Client: A lone tryptophan stands out in the binding site on my target, an anti-sigma regulatory factor (Ser/Thr protein kinase) from Nonomuraea.

The target sequence is: MRVAAKNPPYAGIKVWFVSEIDDRALLPGLARRELRAWMGDHPALADLEAIASELVTNAVLHGEGAWVRMSLRAVEERERPFWRLSVVDPGLSASVPMPRMPGPHETTGRGLWMVDSLTNGCWETSLTQMGERVVSALLPR

My starting minibinder, 71 residues long, is: MKLVIKQPGLYVYEIDDENIEIFVWKEPDGKLQVSVINYANKNLEKKILDPEPPEEEIEEVIKELLEKVRQ

Structure prediction before any mutation:
């Protein structure tokens, strides 16, 4: 077993139901709040907050989902430690998001380009036959 | 498989494979969603159950979905 005595635990998991939130535009801020609660003063917190904010924003922009799920888990790949941050929403189309470089005139949101930069390209998105969209990002821990 | 998180309306199971995530959660209408994700191949399988299924049914569904995500 790559992990000495046990599997690495989840740092946190949260499911939001859109019907229970006054304004879905609040979800990215709620996601950052959850990460602060899970991580405390961990060195990766700022990067994880930025990534989570973008991933949750994209999940909300898909517009029709009844829920959004976020999880953060300590994982190892080739015996190197990572944080895996995952955001899942019900998905409503076959489209797959692509990184988009912000133009020189964009002043808000760094888009998936920022996620790509912060993870050194170690992020992925899937849209399955079940219709759910999974976006995950690996960050060294 | 092992139940590692138990909250009202949300259960997380683990197996000895960190690429597999197993979530079971209750929707506001009372139905139960069983979701299994395999991050190694990006397969996701889910099944929605009528409210208050027996625990045996939940575990059987998890085993079924695990088999599908590992293909």
């Amino acid at each position: 077993m790559r992990v000495a005595a046990k599997n690495p635990p989840y740092a946190g998991i949260k499911v939001w139901f859109v019907s229970e939130i006054d304004d879905r535009a609040l979800l990215p801020g709620l996601a950052r709040r959850e990460l602060r609660a899970w991580m405390g003063d961990h060195p990766a917190l700022a990067d994880l907050e930025a990534i989570a904010s973008e991933l949750v924003t994209n999940a909300v922009l898909h517009g029709e989902g009844a829920w959004v799920r976020m999880s953060l888990r300590a994982v190892e790949e080739r015996e190197r430690p990572f944080w895996r941050l995952s955001v899942v929403d019900p998905g409503l189309s076959a489209s797959v998001p692509m990184p988009r470089m912000p133009g020189p005139h964009e002043t808000t949101g760094r888009g998936l380009w920022m996620v790509d930069s912060l993870t050194n390209g170690c992020w992925e998105t899937s849209l399955t036959q079940m219709g759910e969209r999974v976006v995950s990002a690996l960050l060294p821990r | 498989m092992k139940l590692v998180i138990k909250q009202p309306g949300l259960y997380v199971y683990e197996i000895d494979d960190e690429n597999i995530e197993i979530f079971v959660w209750k929707e506001p209408d009372g139905k139960l969603q069983v979701s299994v994700i395999n991050y190694a191949n990006k397969n996701l399988e889910k099944k929605i159950l009528d409210p208050e299924p027996p625990e045996e049914e939940i575990e059987e569904v998890i085993k079924e979905l695990l088999e599908k995500v590992r293909q």

Consultant: Every structure and outcome here is computed rather than measured, and comes from assessing the interface of a predicted complex. Each variant is compared with the parent sequence, the best binder so far.

Client: What about E to I at position 14, D to P at 16, Y to R at 39 and E to M at 45?

Consultant: Binder E14 forms a salt bridge with target R73, and Y39 lies against target R84, S86, V134 and S136. The others lack steady contacts. This variant underperforms in silico, with no reliable placement. Arginine may be unwelcome beside the target's positive R84.

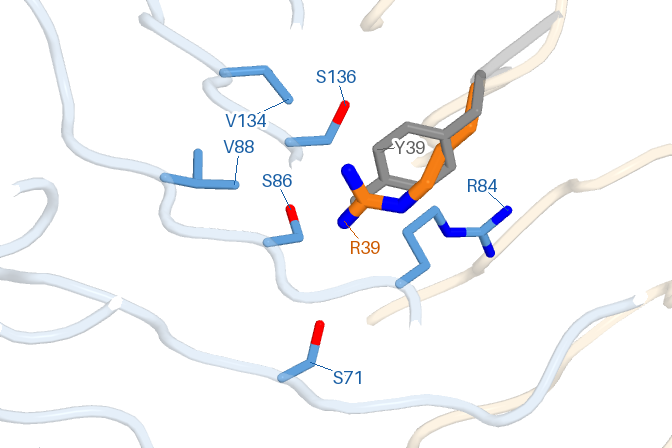
Y to R at position 39, overlaid on the parent pose, with the old side chain gray, the new orange, and target residues including R84 and S86 blue. In every panel, a dashed line is a polar contact in that particular model; only those that persist from model to model count as bonds in the text.

Client: And I to L at position 5, L to I at 10, E to Q at 14 and S to F at 35?

Consultant: The originals meet target Y10, I13, R73 and, faintly, R69, respectively. The calculation disfavors the set, and leaves the docking too uncertain to say why.

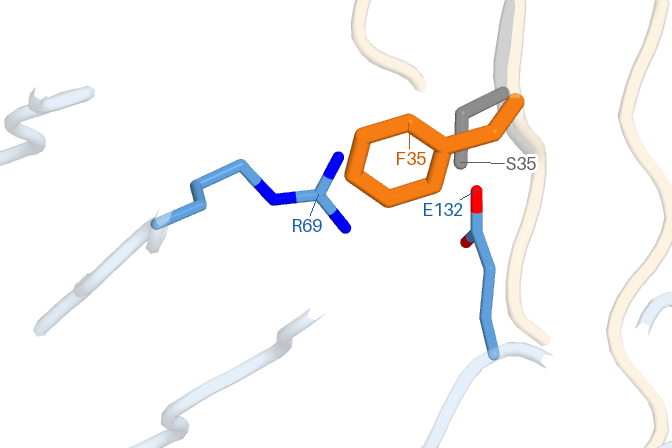
S to F at position 35, overlaid on the parent pose near target R69 and E132.

Client: F to I at position 23, with E to L at 27?

Consultant: Binder F23 rests against target Y10, I13 and R69, while E27 grazes target F17. The pair is expected to hurt. No dependable arrangement emerges to explain it.

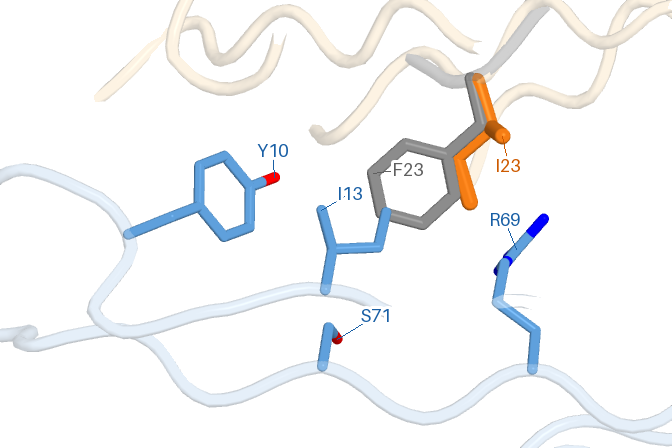
F to I at position 23, superimposed on the parent near target Y10, I13 and R69.

Client: W to L at position 25, plus S to N at 35?

Consultant: Binder W25 covers target V15, F17 and that tryptophan, W67, and S35 brushes target R69. The modelled interaction gets weaker and the pose uncertain. Leucine may be too small for this aromatic patch.

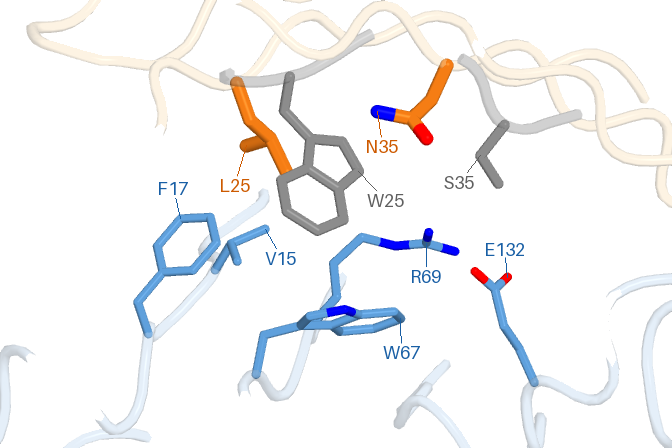
W to L at position 25 and S to N at 35, with target F17, W67 and R69.

Client: How about D to P at position 16, F to W at 23, W to Y at 25 and K to D at 46?

Consultant: Besides replacing both aromatics just discussed, this removes binder K46, which touches target M130 and pairs with E132. It is predicted to destabilize the complex. No clear pose results, but aspartate could repel that glutamate.

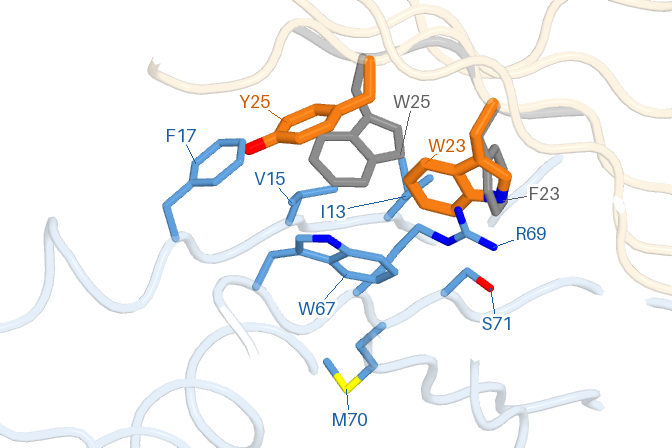
F to W at position 23 and W to Y at 25, overlaid on the parent near target I13, F17 and W67.

Client: E to L at position 18 and E to I at 21?

Consultant: Binder E18 touches target V75 and makes backbone-mediated hydrogen bonds with R73, E76 and R84. Binder E21 meets target Y10 and pairs with R84. The variant underperforms in silico and cannot be placed reliably. Perhaps this arginine-rich surface prefers acids.

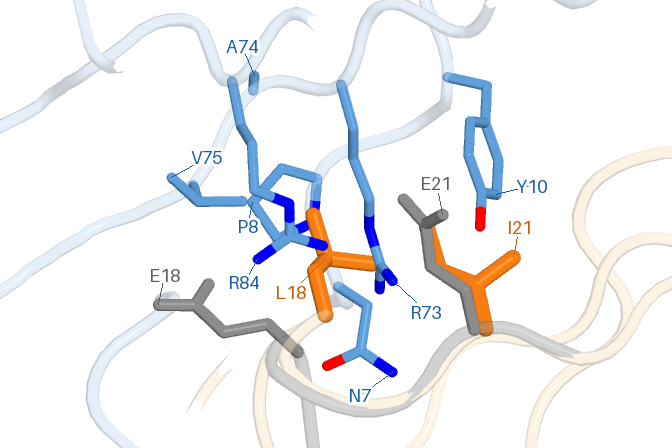
E to L at position 18 and E to I at 21, overlaid on the parent near target R73 and R84.

Client: V to A at position 12 and F to T at 23?

Consultant: Both originals lean on target Y10 and I13, and binder F23 also reaches target R69. The modelled interaction gets much stronger, making this the parent sequence. Binder A12 only skims target I13, T23 keeps target R69, and I5 gains target I13. Binder E21 trades target R84 for a salt bridge with R69 and a hydrogen bond with S71. Less bulk may let the surfaces settle together, though neither mutation is isolated.

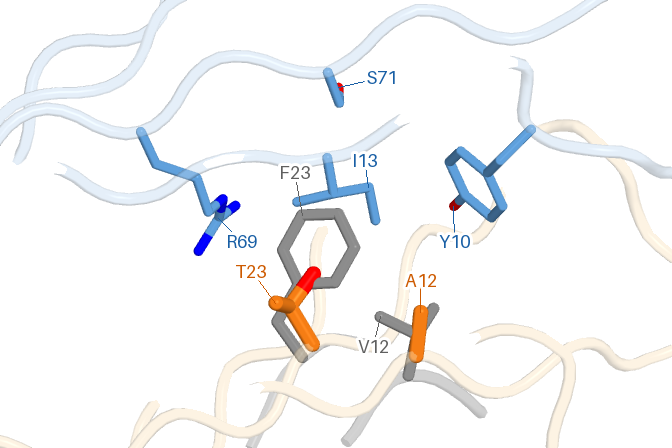
V to A at position 12 and F to T at 23, with target Y10, I13 and R69.

Client: A to E at position 12 and D to E at 17?

Consultant: The originals lightly touch target I13 and R73, respectively. The calculation strongly disfavors this, finding no trustworthy pose. A charge beside the target's hydrophobic I13 may be costly.

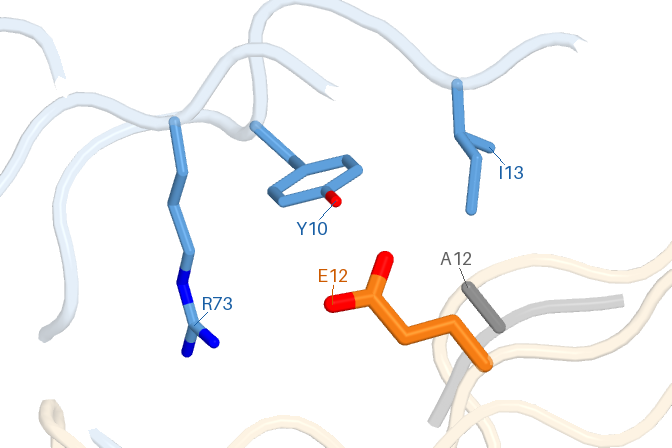
A to E at position 12, with target Y10, I13 and R73.

Client: L to M at position 10 and N to R at 43?

Consultant: Binder L10 sits on target I13, and N43 has no steady partner. These are expected to hurt considerably. Methionine keeps the contact, arginine finds none, and binder T23 loses target R69, which hardly explains so large a drop.

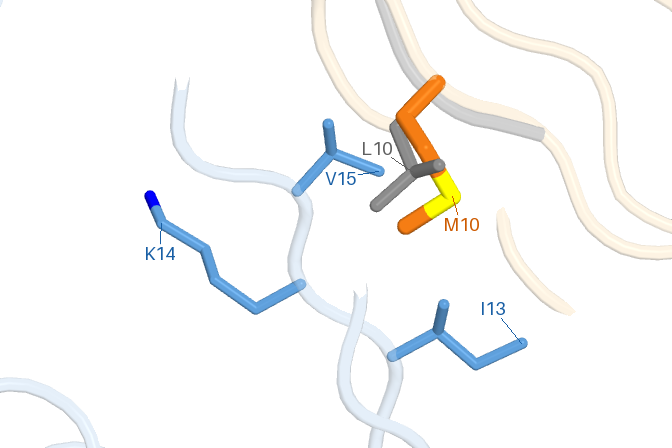
L to M at position 10, with target I13, K14 and V15.

Client: What of V to L at position 4, T to G at 23, Y to W at 39 and L to G at 44?

Consultant: In order, the originals touch target P9 and Y10; R69; R84, S86 and S136; and T128 and E132. The modelled interaction gets weaker. Binder W39 spreads further but drops the hydrogen bond to target S86, and G44 bonds through backbone to target Q129. Binder L4 loses target P9, G23 loses target R69, and W25 loses target W67. Those losses plausibly outweigh the gains.

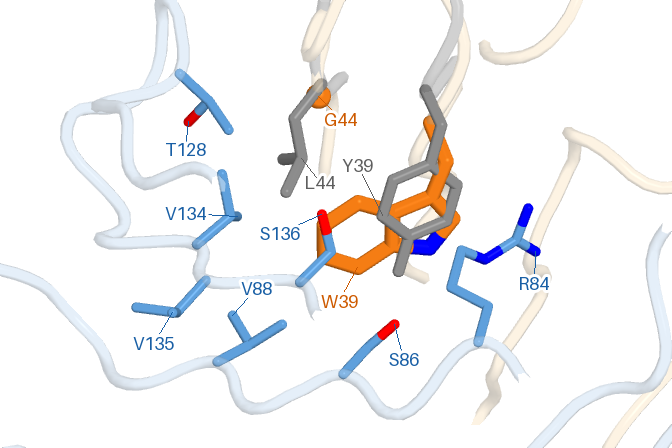
Y to W at position 39 and L to G at 44, with target R84, S86 and T128.

Client: D to E at position 17 and Q to W at 33?

Consultant: Binder D17 grazes target R73, and Q33 grazes target W67 and E132. The variant underperforms badly in silico, without a credible pose. Tryptophan may crowd the interface, but E17 also appears in an earlier steep loss.

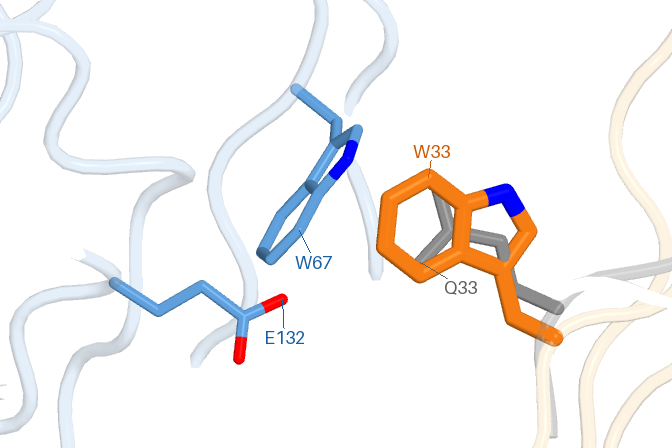
Q to W at position 33, with target W67 and E132.

Client: E to Q at position 27 and Y to Q at 39?

Consultant: Binder E27 now rests on target F17, and Y39 hydrogen-bonds to target S86 between R84 and S136. The pair is predicted to destabilize the complex greatly. Binder Q27 nearly leaves target F17, while Q39 bonds to target S86 and S136. Nearby polar contacts reshuffle, with bonds lost from binder E21 to target S71 and from binder S35 to target R69. Tyrosine's particular shape may keep these aligned.

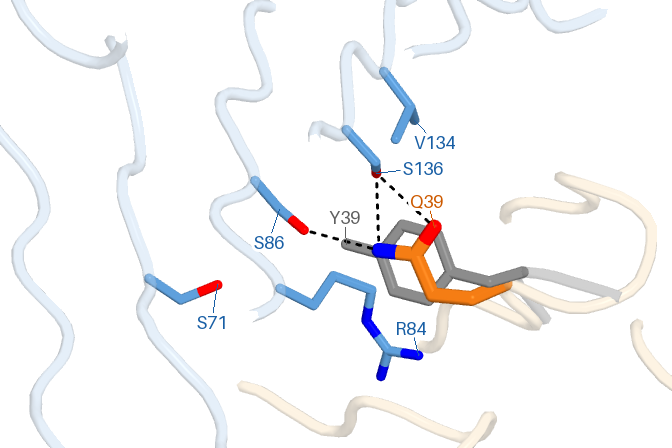
Y to Q at position 39, with target R84, S86 and S136.

Client: E to K at position 14 and E to I at 21?

Consultant: Binder E14 touches target P9, and E21 engages target Y10, R69 and S71. The modelled interaction gets much weaker, and the placement is unresolved. A likely contributor is that isoleucine's side chain offers neither salt bridge nor hydrogen bond.

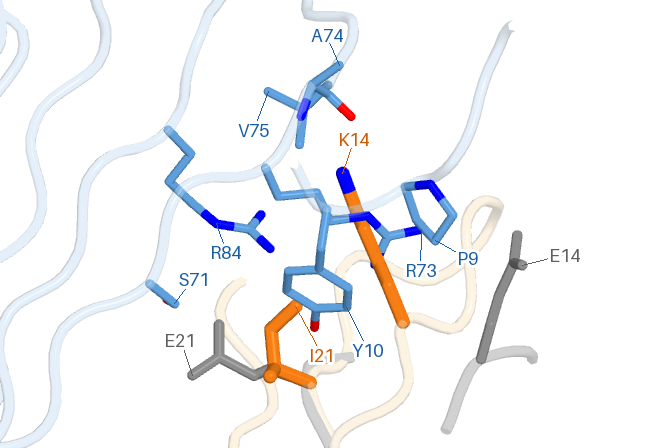
E to K at position 14 and E to I at 21, overlaid on the parent near target P9, Y10 and S71.

Client: I to S at position 5 and D to N at 17?

Consultant: Binder I5 nestles against target Y10 and I13, while D17 skims target R73. The calculation heavily disfavors the change. Asparagine keeps its faint contact, but serine only brushes target I13. Binder Q7 and L10 gain contacts around target K14, apparently too little to replace the hydrophobic cover.

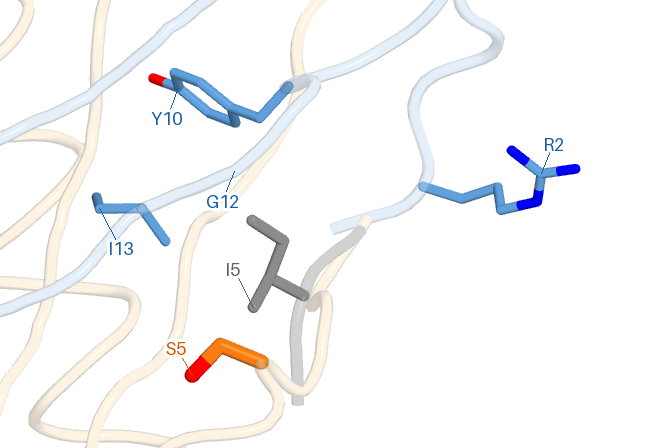
I to S at position 5, with target Y10 and I13.

Client: E to D at position 27 and N to Q at 43?

Consultant: Of these, only binder E27 has a steady partner, target F17. The variant underperforms sharply in silico. Aspartate hardly reaches that ring, glutamine stays unengaged, and binder T23 gains contact with target I13 and a hydrogen bond to R69. The contacts leave this drop unexplained.

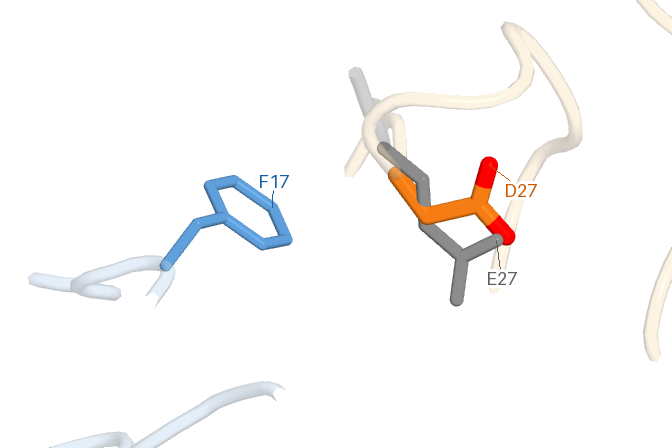
E to D at position 27, with target F17.

Client: V to T at position 4, E to G at 18, T to F at 23 and P to K at 28?

Consultant: In order, the originals meet target P9 and Y10; R73, V75, E76 and R84; R69; and F17. The combination is expected to hurt severely. With no firm pose, renewed bulk at 23 and a looser loop at 18 are only guesses.

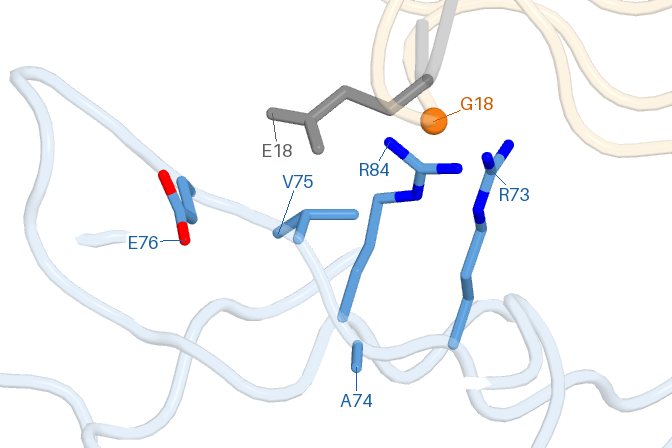
E to G at position 18, superimposed on the parent near target R73, V75, E76 and R84.

Client: E to R at position 14 and L to V at 44?

Consultant: Binder E14 contacts target P9, and L44 lies across target T128 and E132. The modelled interaction gets far weaker, with no convincing placement. Valine may lack reach, or the added positive charge may disagree with the target's arginines.

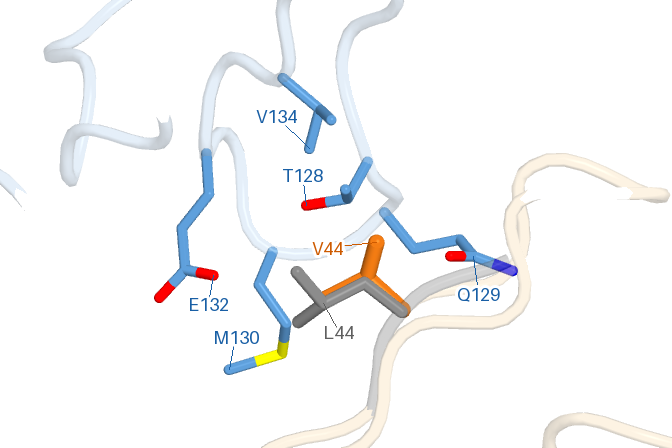
L to V at position 44, overlaid on the parent near target T128, M130 and E132.

Client: E to D at position 18, T to I at 23, E to L at 27 and K to D at 42?

Consultant: Binder E18 holds target R73, V75, E76 and R84, T23 touches target R69, and E27 touches target F17. Binder K42 meets target S126 and pairs with E124. The calculation favors this variant, so it is carried forward.

Binder D18 keeps all its partners but target R73, I23 spans target I13 and R69, and L27 grazes target F17 and W67. Binder D42 hydrogen-bonds to target S126, though near the like-charged E124. Elsewhere, binder A12 gains target Y10, while N19 and Q33 bond to target R84 and E132, respectively. Added packing and hydrogen bonds may outweigh the lost salt bridge, but no single mutation can take credit.

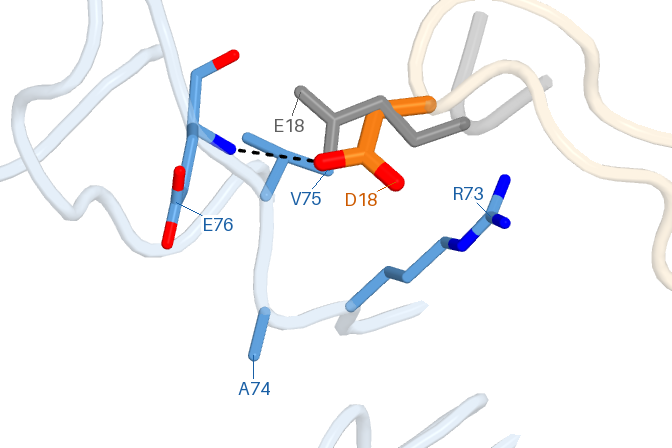
E to D at position 18, with target R73, V75 and E76.

Client: Which design comes out best overall?

Consultant: That one, predicted to bind far better than the start. It carries A12, D18, I23, L27 and D42: MKLVIKQPGLYAYEIDDDNIEIIVWKLPDGKLQVSVINYANDNLEKKILDPEPPEEEIEEVIKELLEKVRQ

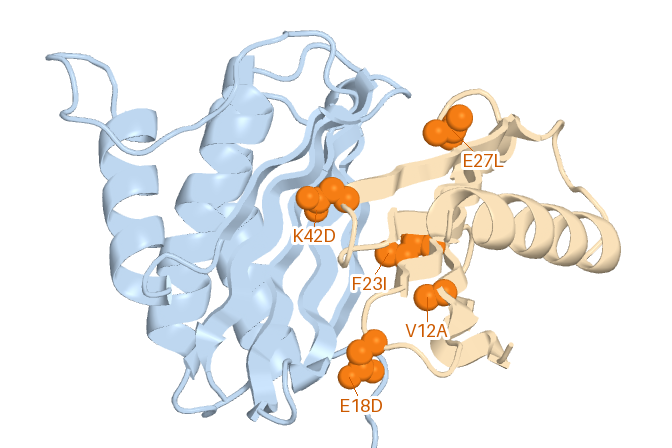
The final complex, with the target pale blue, the binder pale orange, and side chains that differ from the start as orange spheres.

Client: So what does this target want?

Consultant: The predictions favor a binder sheet with hydrophobic patches and well-placed polar partners. Binder V4, I5, L10 and A12 cover target P9, Y10 and I13, while binder W25 and P28 cover the patch around target F17. Positions 12 and 23 do best with modest bulk, and context matters: I23 with L27 is disfavored in the starting sequence, yet belongs to the best design.

The favored designs keep an acid at 18, E21 facing target R69 and S71, Y39 bonded to target S86, and L44 and K46 along target T128, M130 and E132. The calculations argue against polar residues at 5 or 12, hydrophobic ones at 21, positive charge at 14, smaller side chains at 25 or 44, and replacing Y39. Since every variant combines mutations, each preference remains an inference.